The target was a nucleotidyltransferase domain-containing protein from Streptomyces, and the binder was a nanobody, numbered here sequentially along its chain.

Target sequence: MTPTLVDPHAVPAVLRPYFTELVRRTHRLCGARLVSVVAVGSVALGDYRHGRSDVDVTVVLDGPPPASLLLDLAAELAHPALPCPAAGLELAVYDVGFAARPSGDAGYLLDLNTGPLLPFAGQVAGADAP

Starting binder: QVQLQESGGGLVQTGGSLRLSCKASGRTSNILDMAWSRQAPGKQREFVASIVLRLGATYYSGSVKGRFTVSRDNAKETVYLQMNDLKPEDSAVYYCAANAPFPGRSRRGSYDYWGRGTQVTVSS

Backbone model:
């Protein structure tokens, strides 16, 4: 199977090395399960503002992955392992069946939020801590 | 459910060293990363250092880079913060925090679990 992968030359130049490595690691870890890695949000819409905008990515897998694959992917894409040059990374992993069907439920396999400001922005607010 | 317990805080002279520990217990198998943050009186809580447990990758705030080292012992489910060349401005309550973004939920802008904190006081 040939996955659909975001073209690093289709993203803002400042993000190109980041997307290249993100795609490479995702493809290596997911292997034959990988259906797609695509940019969404401001990068996809062409209104990305460096210094302000997040990077948003959707990954689609075919078939149920082992939990260890999702944990390995999260670990390799977390900011300490792959520093994000944007305000942060929001990455969601879906199964191909869910991605084909609109739903109100949280059907993602993984929802990763990481970055130089994440996860600490909410800690400053303090109100949600016990 | 994950519980985090810090230890190792105390009083130390400027230029001294201190080692903090954070032990995780409960459902620890899904923890992705652990971090240290700190809060001084009248200041906002600030990030200090983090470590990805599966890989050992680390990330440091600029204010502590080169002086502090975060490390892990996965068999003991513990992370450490070695603090060297301490300064009075390092005085704060130090909190351990953890993310467990799987299965199916993560928090934007916040760690999923927090410890109660341990006081570090650096005297002149």
């Amino acid at each position: 199977m040939t996955p659909t992968l975001v073209d690093p030359h289709a993203v803002p130049a400042v993000l190109r090395p980041y997307f290249t490595e993100l795609v490479r690691r995702t493809h290596r870890l997911c292997g034959a399960r990988l259906v797609s890695v695509v940019a969404v949000g401001s990068v996809a819409l062409g209104d990305y503002r460096h210094g302000r905008s997040d990077v948003d990515v959707t990954v689609v897998l075919d078939g149920p992955p082992p939990a260890s694959l999702l944990l390995d992917l999260a670990a390799e894409l977390a900011h300490p392992a792959l520093p994000c040059p944007a305000a942060g990374l929001e990455l969601a992993v879906y199964d191909v069946g869910f991605a084909a069907r609109p739903s109100g439920d949280a059907g993602y396999l993984l929802d990763l939020n990481t970055g130089p400001l994440l996860p600490f922005a909410g800690q400053v607010a303090g109100a949600d801590a016990p | 459910q994950v519980q985090l317990q810090e230890s190792g805080g105390g009083l130390v002279q400027t230029g001294g060293s201190l080692r903090l520990s954070c032990k995780a217990s409960g459902r620890t198998s899904n923890i992705l990363d652990m971090a240290w943050s700190r809060q001084a009186p009248g200041k906002q809580r600030e990030f200090v250092a983090s470590i990805v447990l599966r890989l050992g990758a680390t990330y440091y705030s600029g204010s502590v880079k080169g002086r502090f080292t975060v490390s892990r012992d996965n068999a003991k489910e513990t992370v450490y913060l070695q603090m060297n060349d301490l300064k009075p401005e390092d005085s704060a309550v130090y909190y351990c925090a953890a993310n467990a973004p799987f299965p199916g939920r993560s928090r934007r802008g916040s760690y999923d679990y927090w410890g109660r904190g341990t006081q570090v006081t650096v005297s002149s």

Every structure and every verdict on binding here came from computation rather than experiment.

In the starting model, the binder's Leu32 (CDR1) and Val52, Arg54 and Leu55 (CDR2) gathered around the target helix bearing Ala75, while Ala57 and Tyr59 covered the following loop at Pro80. From CDR3, Phe102 lay against target leucines, and residues 108 to 111 reached the target's Glu90 and its stretch from Pro119 to Gln123. Framework residues Phe47 and Trp114 met the target's Phe120 and Gln123, respectively. Each step was compared with the parent sequence, the best design up to that point.

The first step changed Ala57 to Lys in CDR2, where the alanine rested on the target's Pro80 and Ala81. This was predicted to yield a far looser binder. No reliable pose emerged, perhaps because a long, charged side chain could not fit where a methyl group had met the loop.

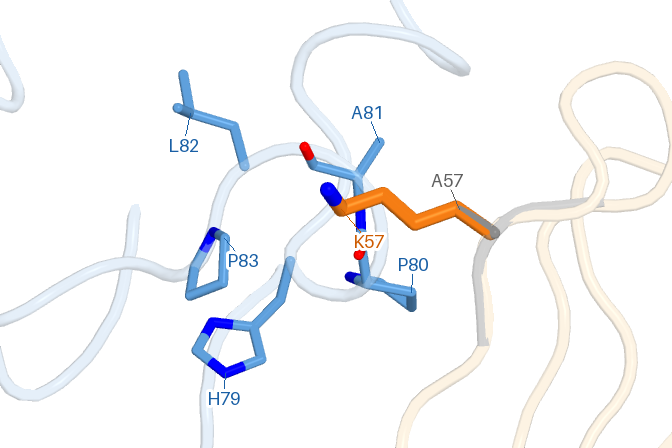
Ala57 to Lys, overlaid on the parent pose near target Pro80 and Ala81, with the old side chain gray, the new one orange and target residues blue. In every panel, a dashed line is a polar contact in that particular model; some don't hold up in repeat predictions, and the text doesn't count them.

The binder was next changed by Phe102 to Gly, removing a CDR3 ring that lay against the target's Leu70, Leu71 and Leu110. What followed for predicted binding was impairment. Glycine made no lasting contact and the pose moved, suggesting that the ring anchored the loop in this hydrophobic patch.

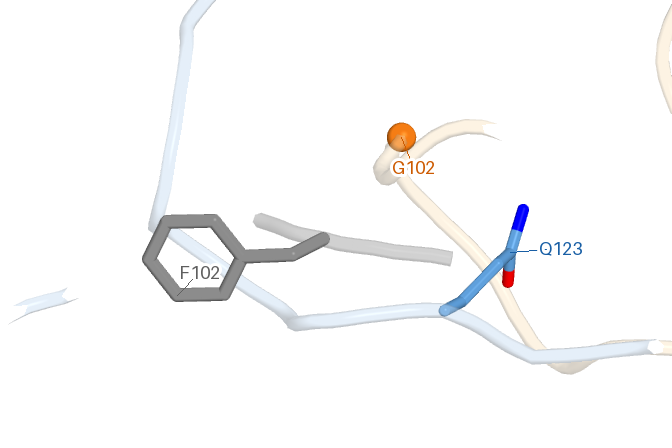
Phe102 to Gly, with the old binder overlaid on the new pose and target Gln123 drawn.

Tyr59 in CDR2 touched the target's His79 and Pro80. Bearing Tyr59 to Ser, the binder was expected to bind with about the same strength. Serine kept only the Pro80 contact, so the ring's reach to His79 seemed dispensable. The parent sequence kept its tyrosine.

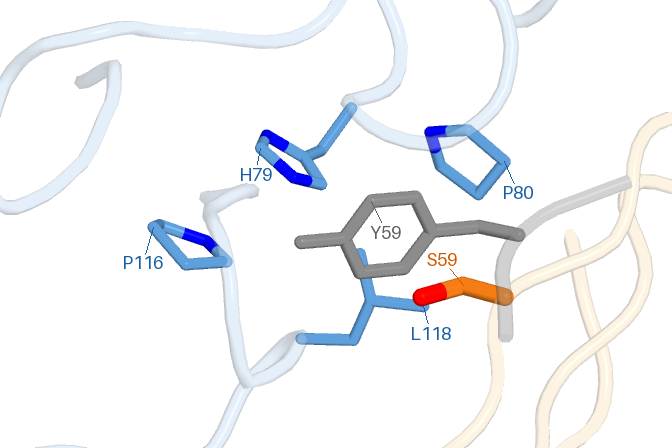
Tyr59 to Ser beside target His79 and Pro80.

Arg108 to Lys altered a CDR3 residue that formed a salt bridge with the target's Glu90. The modelled binder was roughly equivalent to the parent sequence, which stayed in place. Lysine paired with the target's Asp54 as well as Glu90 and touched its Asn113, so either positive side chain apparently served.

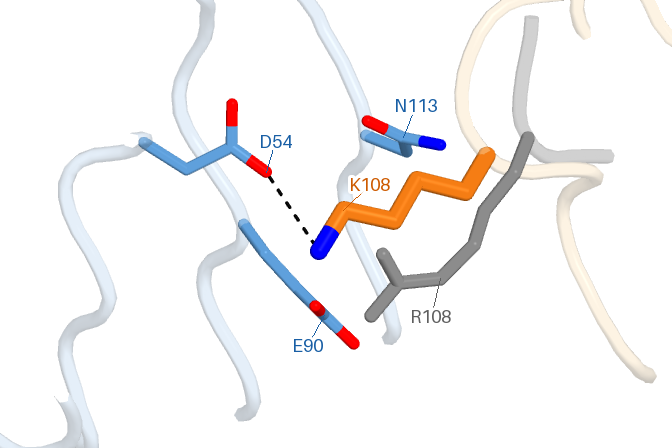
Arg108 to Lys among target Asp54, Glu90 and Asn113.

Then came Asn99 to Tyr, at a CDR3 position with no stable hold on the target. Predicted binding was enhanced, and the mutation entered the parent sequence. Tyrosine hydrogen-bonded to the backbone of the target's Asp111 and Asn113, and binder Pro103 gained contacts with target Tyr108 and Leu109. The longer side chain probably reached a strand that asparagine could not, helping to seat the loop.

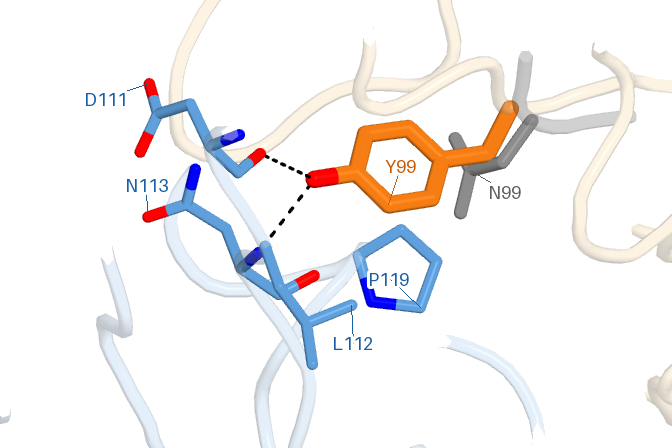
Asn99 to Tyr near target Asp111, Asn113 and Pro119.

Ser110 in CDR3 now only grazed the target's Pro119. With Ser110 to Arg, the binder was predicted to bind more strongly, and this too was carried forward. Arginine formed a salt bridge with the target's Asp128, plausibly because it offered both the length and the charge that serine lacked.

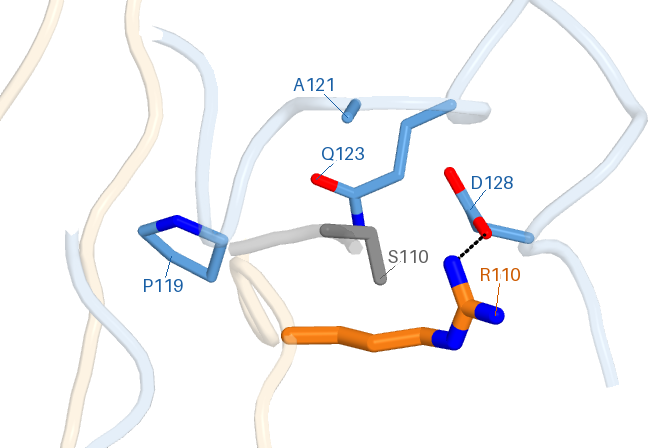
Ser110 to Arg near target Pro119 and Asp128.

The next step combined Val52 to Ile, Tyr99 to Asn, Pro103 to Tyr and Arg108 to Lys. Val52 had touched the target's Ala75 and Pro80, Tyr99 its strand and Pro119, and Pro103 its Tyr108, while Arg108 by now paired with its Asp111. Together they gave a far looser predicted binder, with no dependable pose. Undoing the tyrosine likely contributed, though the four effects could not be separated.

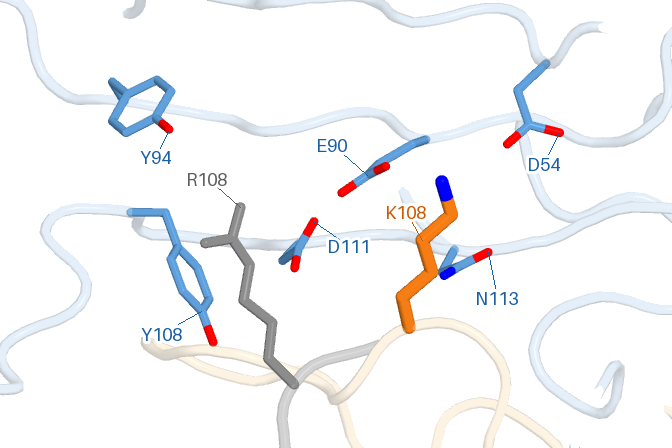
Arg108 to Lys, overlaid on the parent pose near target Tyr108 and Asp111.

Phe102 to Ser placed a small polar group where the ring met the target's Leu70, Leu71 and Leu110. The computed result was severe impairment. Serine merely brushed target Asp111, the pose shifted, and binder Tyr99, Pro101 and Pro103 each lost a contact, including Pro101's backbone hydrogen bond to Asp111. As with glycine, losing hydrophobic bulk seemed to unseat the loop.

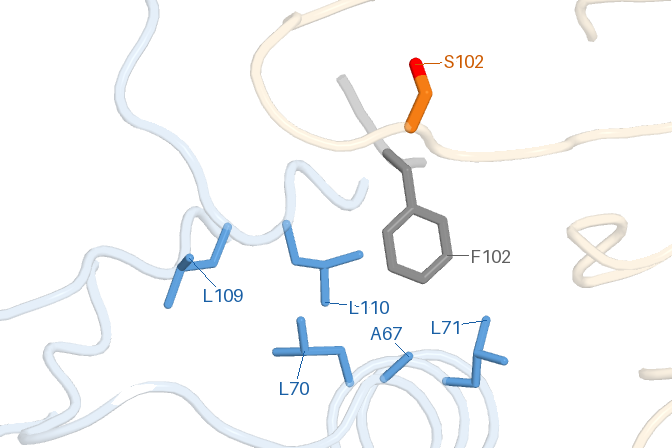
Phe102 to Ser beside target Leu70, Leu71 and Leu110.

Thr58 in CDR2 made only glancing contact with the target's Pro80. Carrying Thr58 to Ala, the binder had essentially unchanged predicted strength, and the mutation was not kept. Alanine touched Pro80 just as lightly, suggesting that this side chain contributed little.

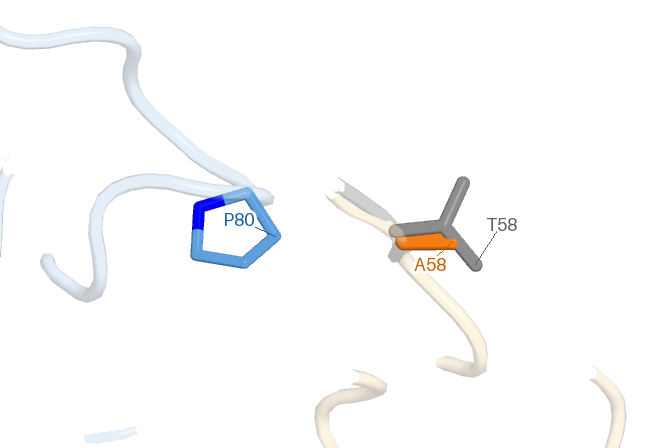
Thr58 to Ala next to target Pro80.

Arg54 to Asn, Pro101 to Asn, Arg107 to Asn and Arg108 to Tyr were applied together. Arg54 and Arg108 had formed salt bridges with the target's Asp72 and Asp111, Pro101 had met its Leu110 and Asp111, and Arg107 had skimmed its Asp128 to Pro130. The model gave a much looser binder and no convincing pose. Removing three positive charges near acidic residues may have hurt, but no single mutation could be blamed.

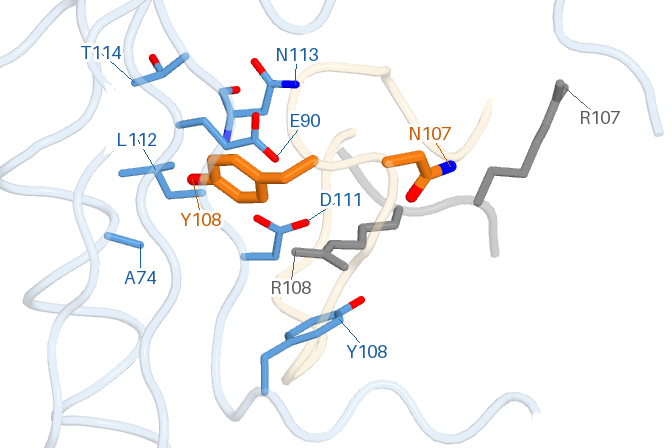
Arg108 to Tyr and Arg107 to Asn, overlaid on the parent pose near target Tyr108, Asp111 and Asn113.

The binder was then changed by Arg54 to Ile alone, at a CDR2 residue that lay along the target's Leu71 and Ala75 and paired with Asp72. Predicted binding fell sharply, and the complex had no well-defined pose. Isoleucine was hydrophobic like the arginine stem, but presumably could not replace its reach or its charged tip.

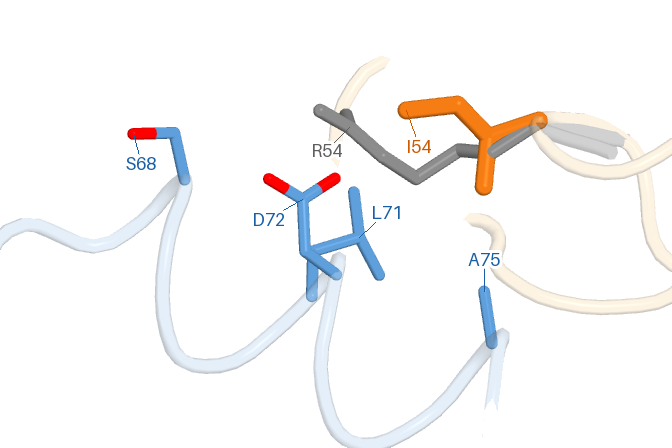
Arg54 to Ile, overlaid on the parent pose by target Leu71, Asp72 and Ala75.

Another step joined Val52 to Thr, Phe102 to Asp, Pro103 to Thr and Gly109 to Ser. The old residues had touched, in turn, the target's Ala75 and Pro80, its three leucines, its Tyr108 and, faintly, its Asp111, Asn113 and Pro119. The variant was expected to bind far less strongly and could not be placed with confidence. A carboxylate in the leucine patch was a likely cause, although it was not tested alone.

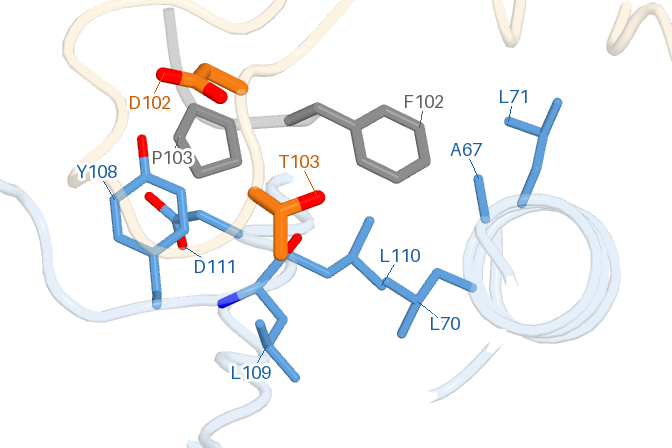
Phe102 to Asp and Pro103 to Thr, overlaid on the parent pose near target Leu70, Leu71, Tyr108 and Leu110.

Val52 to Ile, applied by itself, enlarged the CDR2 residue between the target's Ala75 and Pro80. It yielded a looser binder in the prediction. Isoleucine kept both contacts and added Ala78, so the contacts did not explain the loss; the site may simply have been snug already.

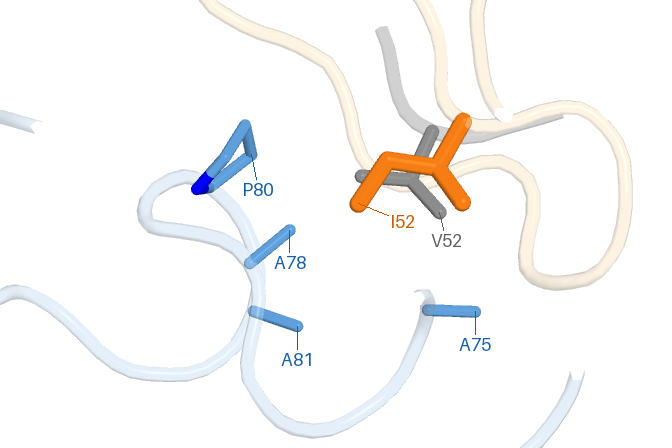
Val52 to Ile among target Ala75, Ala78 and Pro80.

Pro103 to Leu replaced the CDR3 proline resting on the target's Tyr108. The effect on modelled binding was impairment. Leucine found no consistent partner and the pose moved. Binder Arg108 traded packing on target Asp111 for a salt bridge with Glu90, while binder Tyr59 and Tyr99 lost target Pro116 and Pro119, respectively. Proline's rigidity may have held the loop in shape.

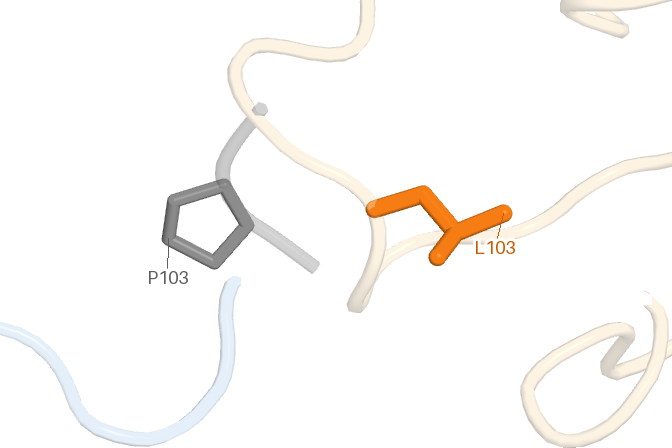
Pro103 to Leu, with the old binder overlaid on the new pose and no target residue near enough to draw.

Arg107 in CDR3 lightly touched the target's Asp128, Ala129 and Pro130. Bearing Arg107 to Leu, the binder was predicted to bind less strongly. Leucine made no regular contact, and binder Tyr99 lost target Pro119. Even a loosely held positive charge may have helped near Asp128.

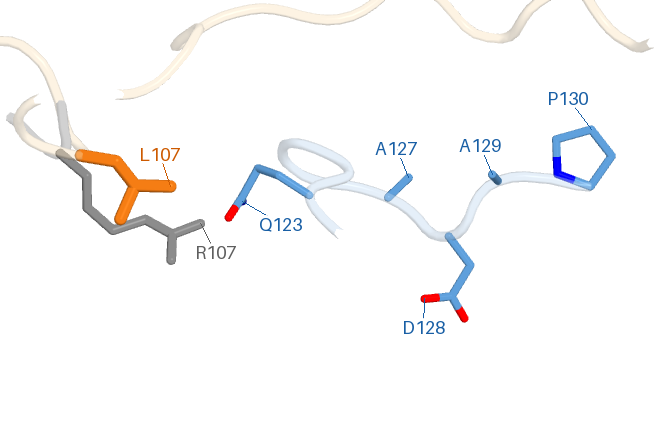
Arg107 to Leu near target Asp128, Ala129 and Pro130.

Asp33 to Glu, Leu55 to Ile, Ala100 to Asn and Arg108 to Lys came as a set. Asp33 (CDR1) and Ala100 (CDR3) had no stable contacts, Leu55 touched the target's Ala75 and Glu76, and Arg108 engaged its Tyr108 and Asp111. The set yielded a tighter predicted binder and became the parent sequence. Glu33 grazed target Pro80, Ile55 kept only Ala75, and Asn100 and Lys108 held nothing steadily. In a shifted pose, binder Phe102 gained target Ala67 and Arg110 hydrogen-bonded to the backbone of target Asn113, though Tyr99 lost Pro119. The benefit may have come from this reseating, with no one mutation shown to be responsible.

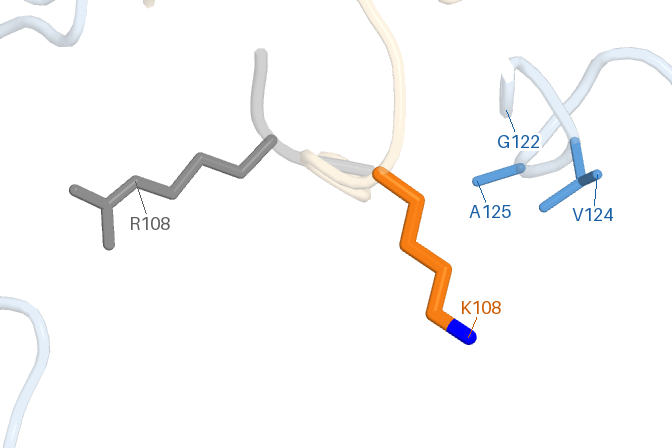
Arg108 to Lys, with the old binder overlaid on the new pose near target Gly122, Val124 and Ala125.

The binder was changed by Arg54 to Lys, Ile55 to Arg, Arg110 to Lys and Tyr111 to Phe. Arg54 and Ile55 had lain on the target helix, Arg110 on its Asn113, Thr114 and Pro119, and Tyr111 on its Phe120. What followed was a large predicted impairment. Lys54 kept the Asp72 salt bridge but lost Ala75, and Arg55 added a bridge to Glu76. Lys110 lost the backbone hydrogen bond, Phe111 moved to Pro119, and binder Leu32 gained target Leu71. Preserving charge was apparently not enough, though the individual effects remained unresolved.

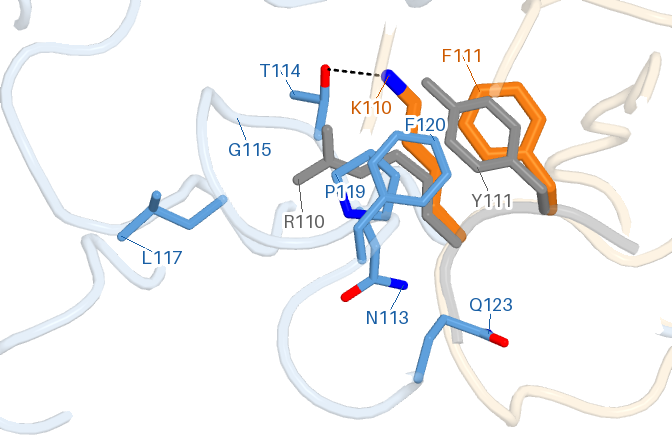
Arg110 to Lys and Tyr111 to Phe near target Asn113, Pro119 and Phe120.

Ile55 to Leu, Ala57 to Lys, Tyr99 to Asp and Pro103 to Phe altered residues that touched, respectively, the target's Ala75, its Pro80 and Ala81, its strand backbone, and its Tyr108 and Leu109. Bearing all four, the binder was computed to bind far less strongly, without a credible pose. Lys57 had done similar damage alone, so it may have sufficed here.

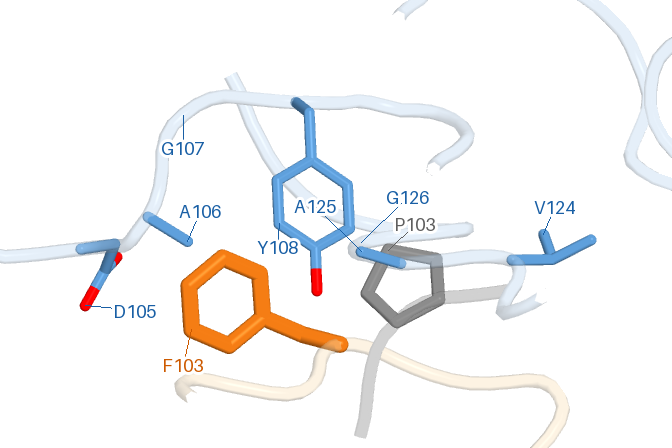
Pro103 to Phe near target Gly107 and Tyr108.

The best design overall carried Asn99 to Tyr, Ser110 to Arg, Asp33 to Glu, Leu55 to Ile, Ala100 to Asn and Arg108 to Lys. It was predicted to bind far better than the start, through a confidently modelled interface.

Final binder: QVQLQESGGGLVQTGGSLRLSCKASGRTSNILEMAWSRQAPGKQREFVASIVLRIGATYYSGSVKGRFTVSRDNAKETVYLQMNDLKPEDSAVYYCAAYNPFPGRSRKGRYDYWGRGTQVTVSS

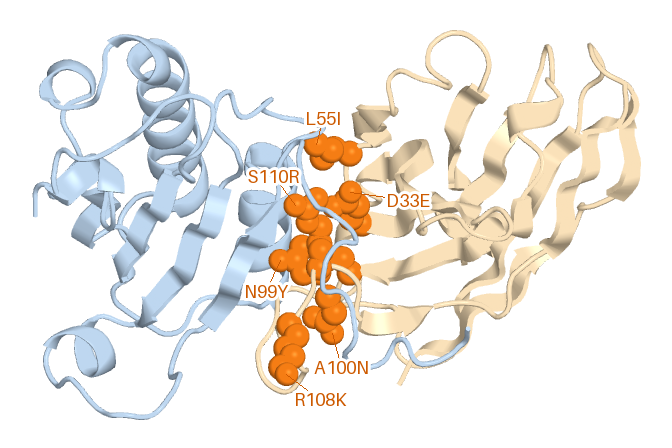
The final complex, with the target pale blue, the binder pale orange and the side chains that differ from the start as orange spheres.

On the target's helix, the predictions favored a large hydrophobic ring at binder position 102, against Leu70, Leu71 and Leu110, and arginine at 54, beside Asp72. Near the target's Pro80 they favored compact residues, valine at 52 and alanine at 57. Along the target's strand they favored Tyr99 and Arg110, both ending up hydrogen-bonded to its backbone, with Pro103 shaping the loop, and they preferred arginine to leucine at 107. Binder positions 58, 59 and 108 tolerated the single substitutions tried. The changes to avoid were small or polar residues at 102, extra bulk at 52 or 57, and hydrophobic replacements for Arg54 or Arg107.